# Designing a nanobody against a DUF2190 protein

The target is a DUF2190 domain-containing protein from Rhodobacterales.

Target sequence: MTMFKTPYAKGLLTPPTPYVAGAEMVAIYTFAFTKAYSAATDIIELGPLPGGAKLTGATLIGDGLGALTADVGLMTGESGALADSEGSQRALTTALLFDAASVNDNESNATLGACLGIPAEIAARGIGATLSGNVAAGAAKTLTLLLRYTF

Starting nanobody, numbered sequentially along the chain: QVQLQQSGGGLVQAGGSLRLSCAASGRDFYPIYTGWFRQAPGKEREFVGGINMQDGETTYADSVRGRFTISRDDAKATVYLQMNSLKPEDTAVYYCATKVIILEYGKYRLYTIWGQGTQVTVSS

Modelled complex:
Amino acid sequence: MTMFKTPYAKGLLTPPTPYVAGAEMVAIYTFAFTKAYSAATDIIELGPLPGGAKLTGATLIGDGLGALTADVGLMTGESGALADSEGSQRALTTALLFDAASVNDNESNATLGACLGIPAEIAARGIGATLSGNVAAGAAKTLTLLLRYTF
Amino acid sequence: QVQLQQSGGGLVQAGGSLRLSCAASGRDFYPIYTGWFRQAPGKEREFVGGINMQDGETTYADSVRGRFTISRDDAKATVYLQMNSLKPEDTAVYYCATKVIILEYGKYRLYTIWGQGTQVTVSS
């Protein structure tokens, strides 16, 4: 049982914030499968939706993953935390940006409705992903999320 | 357009070292991952190692772990493969490849850009 994290999810890197109000920012969160992923137990925290940010779009890109799908959305617990507020494994909530979206060497865009259904909040919230199947560790296998947002 | 220019190959004695370079040029692209690959005559192209362009985390194939090191110089937009303790079985054409994200007609697209290849020959 592994919760994988990008450097952004670990808090080692910070997504962009604007110097002017209303500017659209793009955060790019890339996870590389340097270790095996198990669909039965594992989750990937891709990075935060920054506090105060309002989503304007999201793009999910899978490369080298094969004929898998991904669920991507807000996670339980605090952004970057090891566990949820009750000490349990963090999981995806029902607030999904992508529901079984293909990651088979393709790009998918979140619907406008999915983006609008996630309101801005003061606290940053973690965005996570689960895959429909196992991924063996391998050369240049990646899952990338591009978030577009304003303040 | 994005292009990768390779340099640094050649002939070296077993036990020696070489450093390969992979320099990116172009505008309006976002590199996310760079990999090194090699192909010996009559064999399939195999992964050597790679670097996550966002955090610098590296991975290596078992056959080169401990002998090869990937690094980068962001000011020169260049990724390096330092090859030490070279063996005759390391003889191959070496390729770099970079995954980039480009915004085209309102959509983000992922492309893999390949370098031209450089020959590395290790004599016994």

All structures here are predicted, and every binding outcome is computed from them rather than measured.

## Y33W

What happens when binder Y33, in CDR1, becomes tryptophan? The modelled interface improves, and Y33W joins the baseline. Tyrosine rests against A140 in a target loop, whereas tryptophan covers both target A139 and A140 and hydrogen-bonds to the A139 backbone. A broader ring with its own hydrogen-bond donor probably suits these small residues.

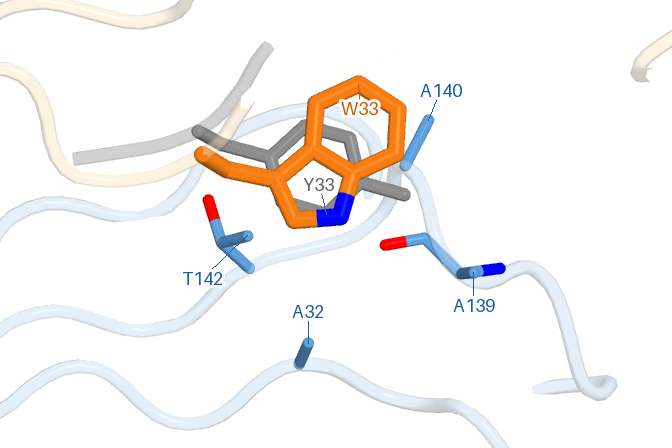
Y33W near target A139, A140 and T142, with the old side chain gray, the new one orange and target residues blue. The close-ups each come from a single predicted structure, whose polar contacts are dashed; the text counts only contacts that most of the models share.

## Y30W

How does the same substitution fare at binder Y30, also in CDR1? It is predicted to be neutral, so tyrosine stays. Either ring lies against target I28, and although binder I101 now meets that residue too, the larger ring finds no additional partner.

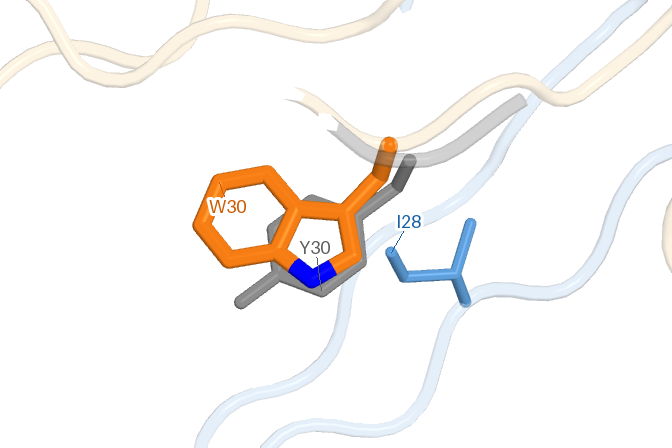
Y30W beside target I28.

## Y108I

What if isoleucine replaces binder Y108 in CDR3? The predicted effect is negative, and the baseline stands. Isoleucine keeps tyrosine's contact with target L146 and adds target T59, but binder K99, R109 and L110 lose packing against target T142, E107 and D63, respectively. The ring may help seat the rest of CDR3.

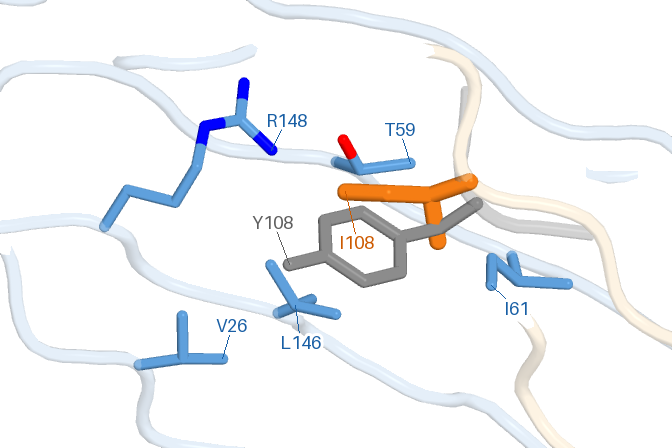
Y108I among target T59, L146 and R148.

## W33D + D55V

What follows when the binder takes aspartate at CDR1 position 33 and valine at CDR2 position 55? The pair is computed to be strongly unfavorable and is dropped. In the baseline, W33 engages target A139 and A140, and D55 meets target P7. The variant cannot be placed reliably on the target. Losing the tryptophan is a plausible cause, but the two effects cannot be separated.

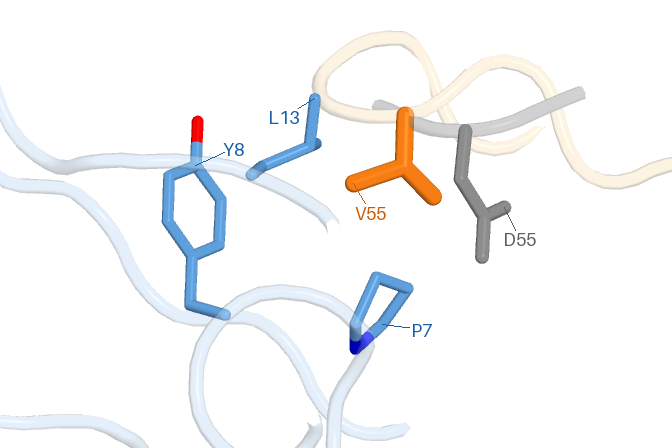
D55V with target P7, Y8 and L13.

## Y108H

How does histidine do in place of binder Y108? The modelled interface deteriorates sharply, so tyrosine remains. Both rings touch target L146. Elsewhere, binder Q54 gains packing against target T30, while binder K99 loses it against target T142. A smaller, more polar ring may suit leucine less well, though these modest shifts do not explain so large a decline.

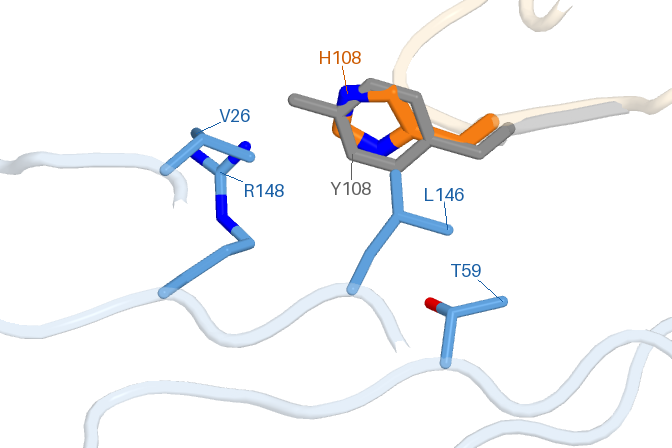
Y108H near target V26, L146 and R148.

## Q54N

What comes of shortening binder Q54, in CDR2, to asparagine? This is predicted to be beneficial and is carried forward. Glutamine hydrogen-bonds to the backbone of target I28 and T30. Asparagine bonds to T30, and binder N52 gains a bond to that residue's backbone. The shorter amide may let CDR2 settle more comfortably along this target strand.

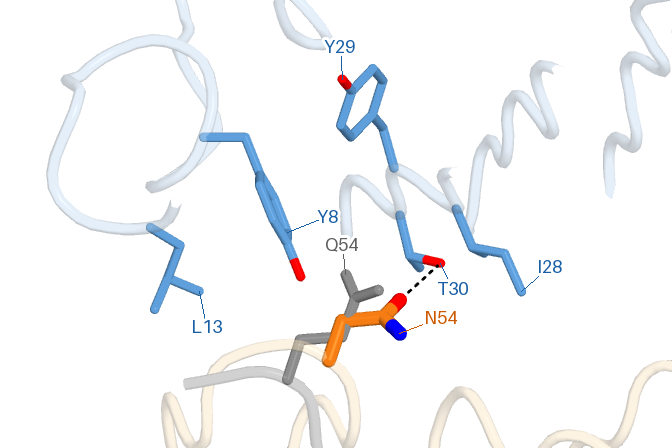
Q54N alongside target I28, Y29 and T30.

## P31I + M53W

What if binder P31 in CDR1 becomes isoleucine while M53 in CDR2 becomes tryptophan? The predicted effect is positive, and both enter the baseline. Neither position has a consistent target contact before or after, although binder N54 now reaches target Y8. An indirect effect on loop shape is possible, and neither substitution can be credited alone.

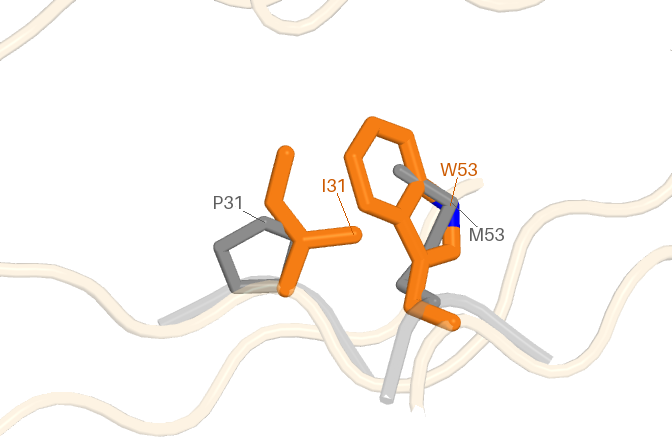
P31I + M53W, with no target residue close enough to be drawn.

## K99R

What does exchanging binder K99, in CDR3, for arginine do? It is predicted to be highly deleterious, and lysine is retained. Lysine forms a salt bridge with target D63 and hydrogen bonds to target T142 and the A140 backbone. With arginine, no dependable binding arrangement emerges. Its broad, flat tip probably fits poorly among these partners, despite carrying the same charge.

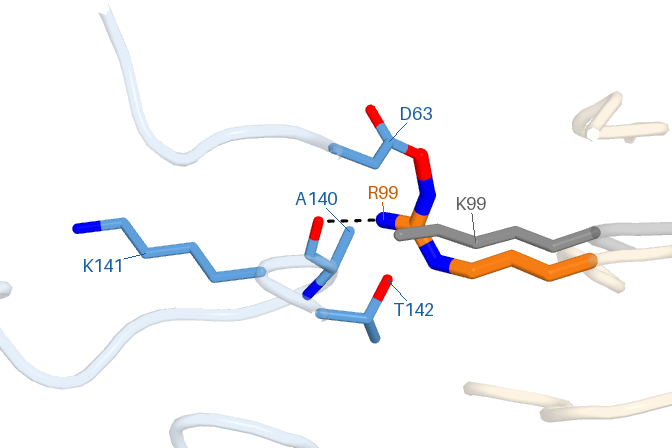
K99R with target D63, A140 and T142.

## N54K + R109V

How does the binder fare with lysine at CDR2 position 54 and valine at CDR3 position 109? The predicted effect is strongly negative, and neither is kept. In the baseline, N54 touches target Y8 and bonds to the target T30 backbone, while R109 forms a salt bridge with target E107. The variant's position on the target is uncertain. Valine cannot form that bridge and lysine may be too long for the strand site, so either or both could be responsible.

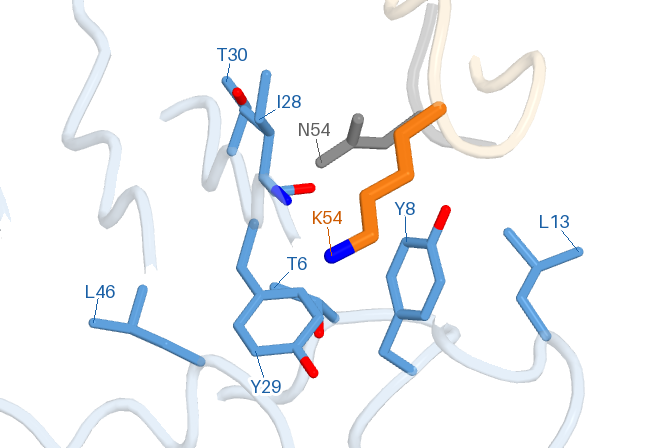
N54K near target Y8, I28 and T30, with the variant laid onto the baseline's pose.

## N52H

What happens with histidine at binder N52 in CDR2? The variant is computed to be very unfavorable and is set aside. Asparagine's bond to the target T30 backbone gives way to packing against target A32. Binder N54 shifts from target Y8 to P7, and binder K99 loses its hydrogen bonds to target A140 and T142. New CDR3 contacts with target V26 and L146 apparently cannot compensate for the disturbed polar network.

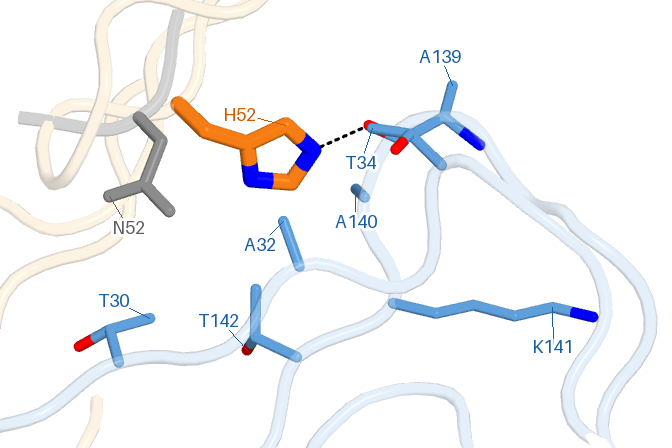
N52H among target T30, A32, A140 and T142.

## Y108N

What is the effect of asparagine at binder position 108? The modelled interface deteriorates greatly, leaving the baseline unchanged. Tyrosine now lies against target L146 and R148. Asparagine meets target T59 and L146 but not R148, and binder N52 loses its bond to the target T30 backbone. Together with the isoleucine and histidine variants, this suggests that the site favors a large, mostly nonpolar side chain.

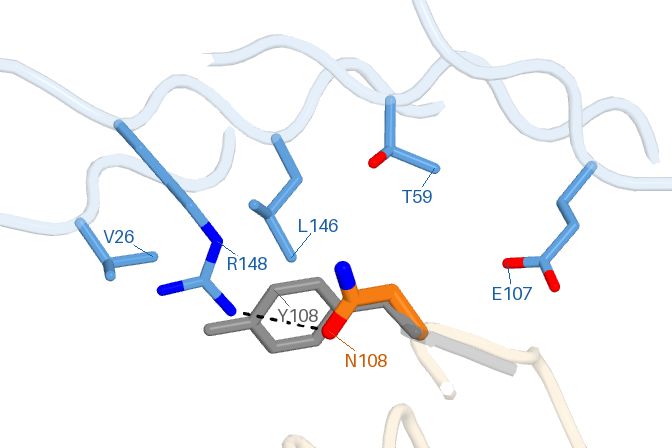
Y108N near target T59, L146 and R148.

## N54W

What if binder N54 becomes tryptophan? This is predicted to be deleterious, so asparagine stays. Asparagine fits against target Y8 and T30 and bonds to the latter's backbone, whereas tryptophan only grazes target Y8, L13 and I28. Binder I32 also loses contact with target T30. The bulky ring seems a poor replacement for a compact hydrogen-bonding group.

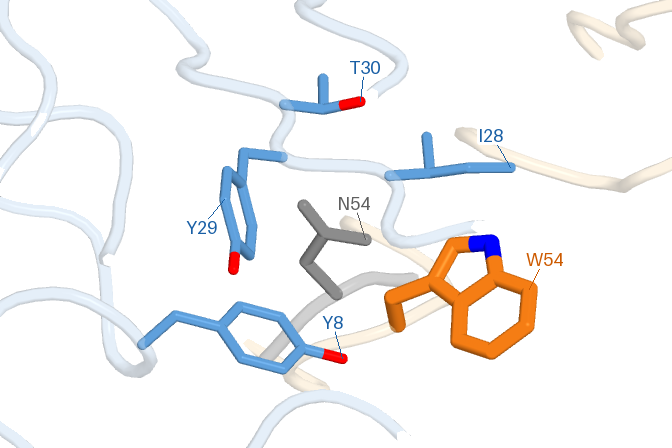
N54W beside target Y8, I28 and T30.

## I101N

How does asparagine fare at binder I101 in CDR3? It is computed to be strongly unfavorable and is not adopted. Isoleucine sits against I61 on a target strand, while the variant has no trustworthy placement. The likely cost is putting a polar amide where two hydrophobic side chains met.

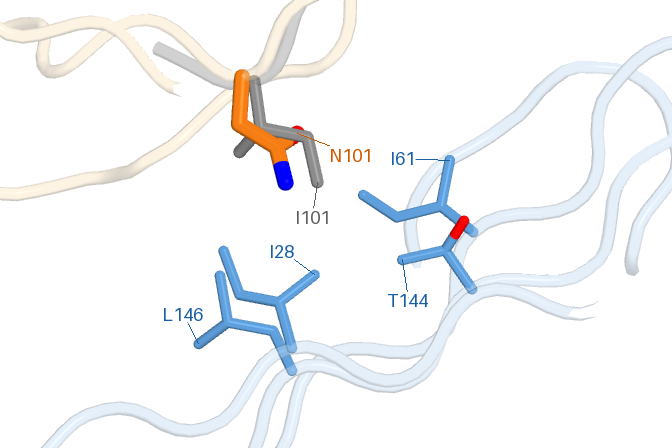
I101N near target I28, I61 and L146, with the variant laid onto the baseline's pose.

## I32T

What results from changing binder I32, in CDR1, to threonine? The predicted effect is negative, and isoleucine remains. Both side chains touch target T30, and binder I101 even gains contacts with target I28 and L146. The contacts do not explain the decline, though threonine does offer less nonpolar surface to bury.

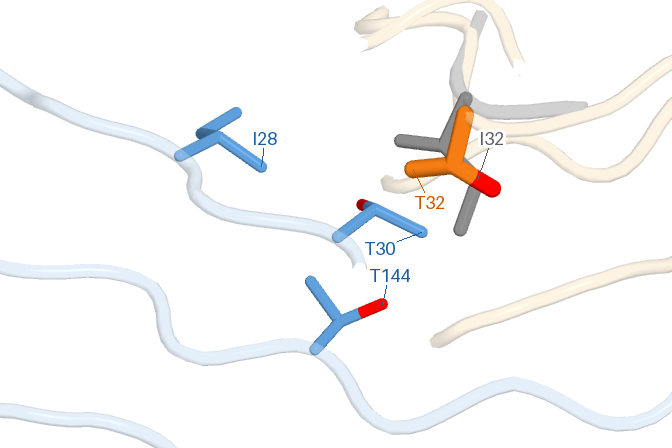
I32T with target I28, T30 and T144.

## D55G

What happens when binder D55, in CDR2, becomes glycine? The substitution is computed to be favorable and joins the baseline. Aspartate presses against P7 in a target helix, while glycine only brushes target P7 and L13. Removing a charge beside nonpolar residues, or freeing the loop's backbone, may outweigh the lost packing.

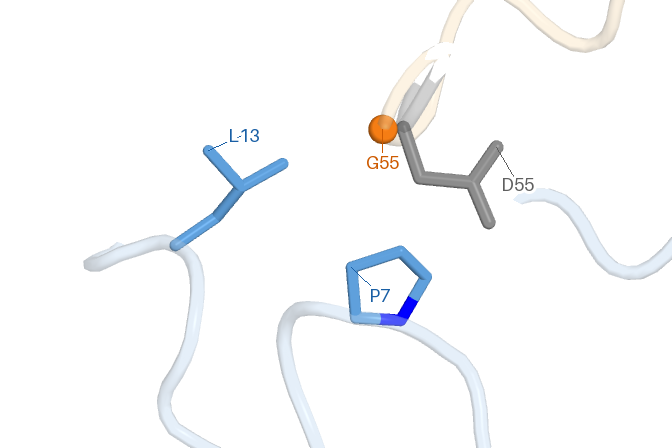
D55G near target P7 and L13.

## K107R

What if binder K107, in CDR3, becomes arginine? The change is predicted to be neutral, so the baseline keeps lysine. Lysine has no lasting target contact, and arginine only skims target E107 and N109, which suggests a position at the edge of the interface.

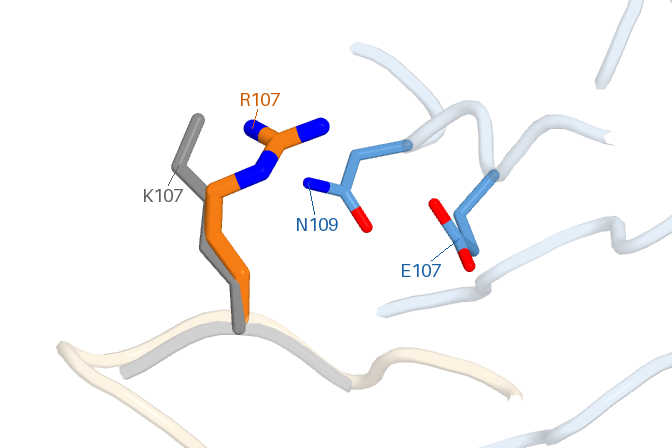
K107R beside target E107 and N109.

## The final design and what the target favors

The best design carries P31I + Y33W + M53W + Q54N + D55G. Its interface is modelled with confidence and is predicted to be far better than that of the starting nanobody.

Final sequence: QVQLQQSGGGLVQAGGSLRLSCAASGRDFYIIWTGWFRQAPGKEREFVGGINWNGGETTYADSVRGRFTISRDDAKATVYLQMNSLKPEDTAVYYCATKVIILEYGKYRLYTIWGQGTQVTVSS

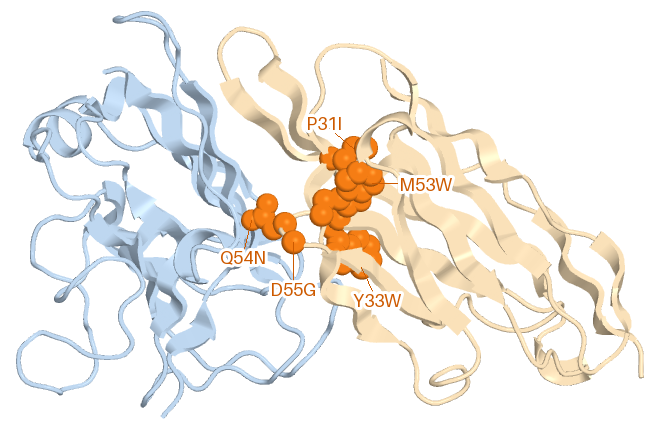
The whole final complex, with the target pale blue, the binder pale orange and side chains that differ from the start as orange spheres.

The predictions favor a binder that combines closely fitted polar groups with nonpolar packing. Along the target strand from I28 to A32, they favor short amides at binder positions 52 and 54 for backbone hydrogen bonds, with an aromatic ring at binder 30 and isoleucine at binder 32. At target A139 and A140, they favor binder W33, accompanied by binder F47 and T59, while binder E57 hydrogen-bonds to target T34.

In CDR3, the preferred charges are lysine at 99, facing target D63, and probably arginine at 109, facing target E107, although R109 is never changed alone. Hydrophobic binder I101 and L110 cover target I61, and binder Y108 spans target L146 and R148. In the other loops, the predictions favor glycine at binder 55 and the pairing of binder I31 with W53, despite little direct contact.

In the binder, the predictions argue against bulkier residues at 52 or 54, arginine at 99, polar replacements at 32 or 101, and smaller side chains at 108.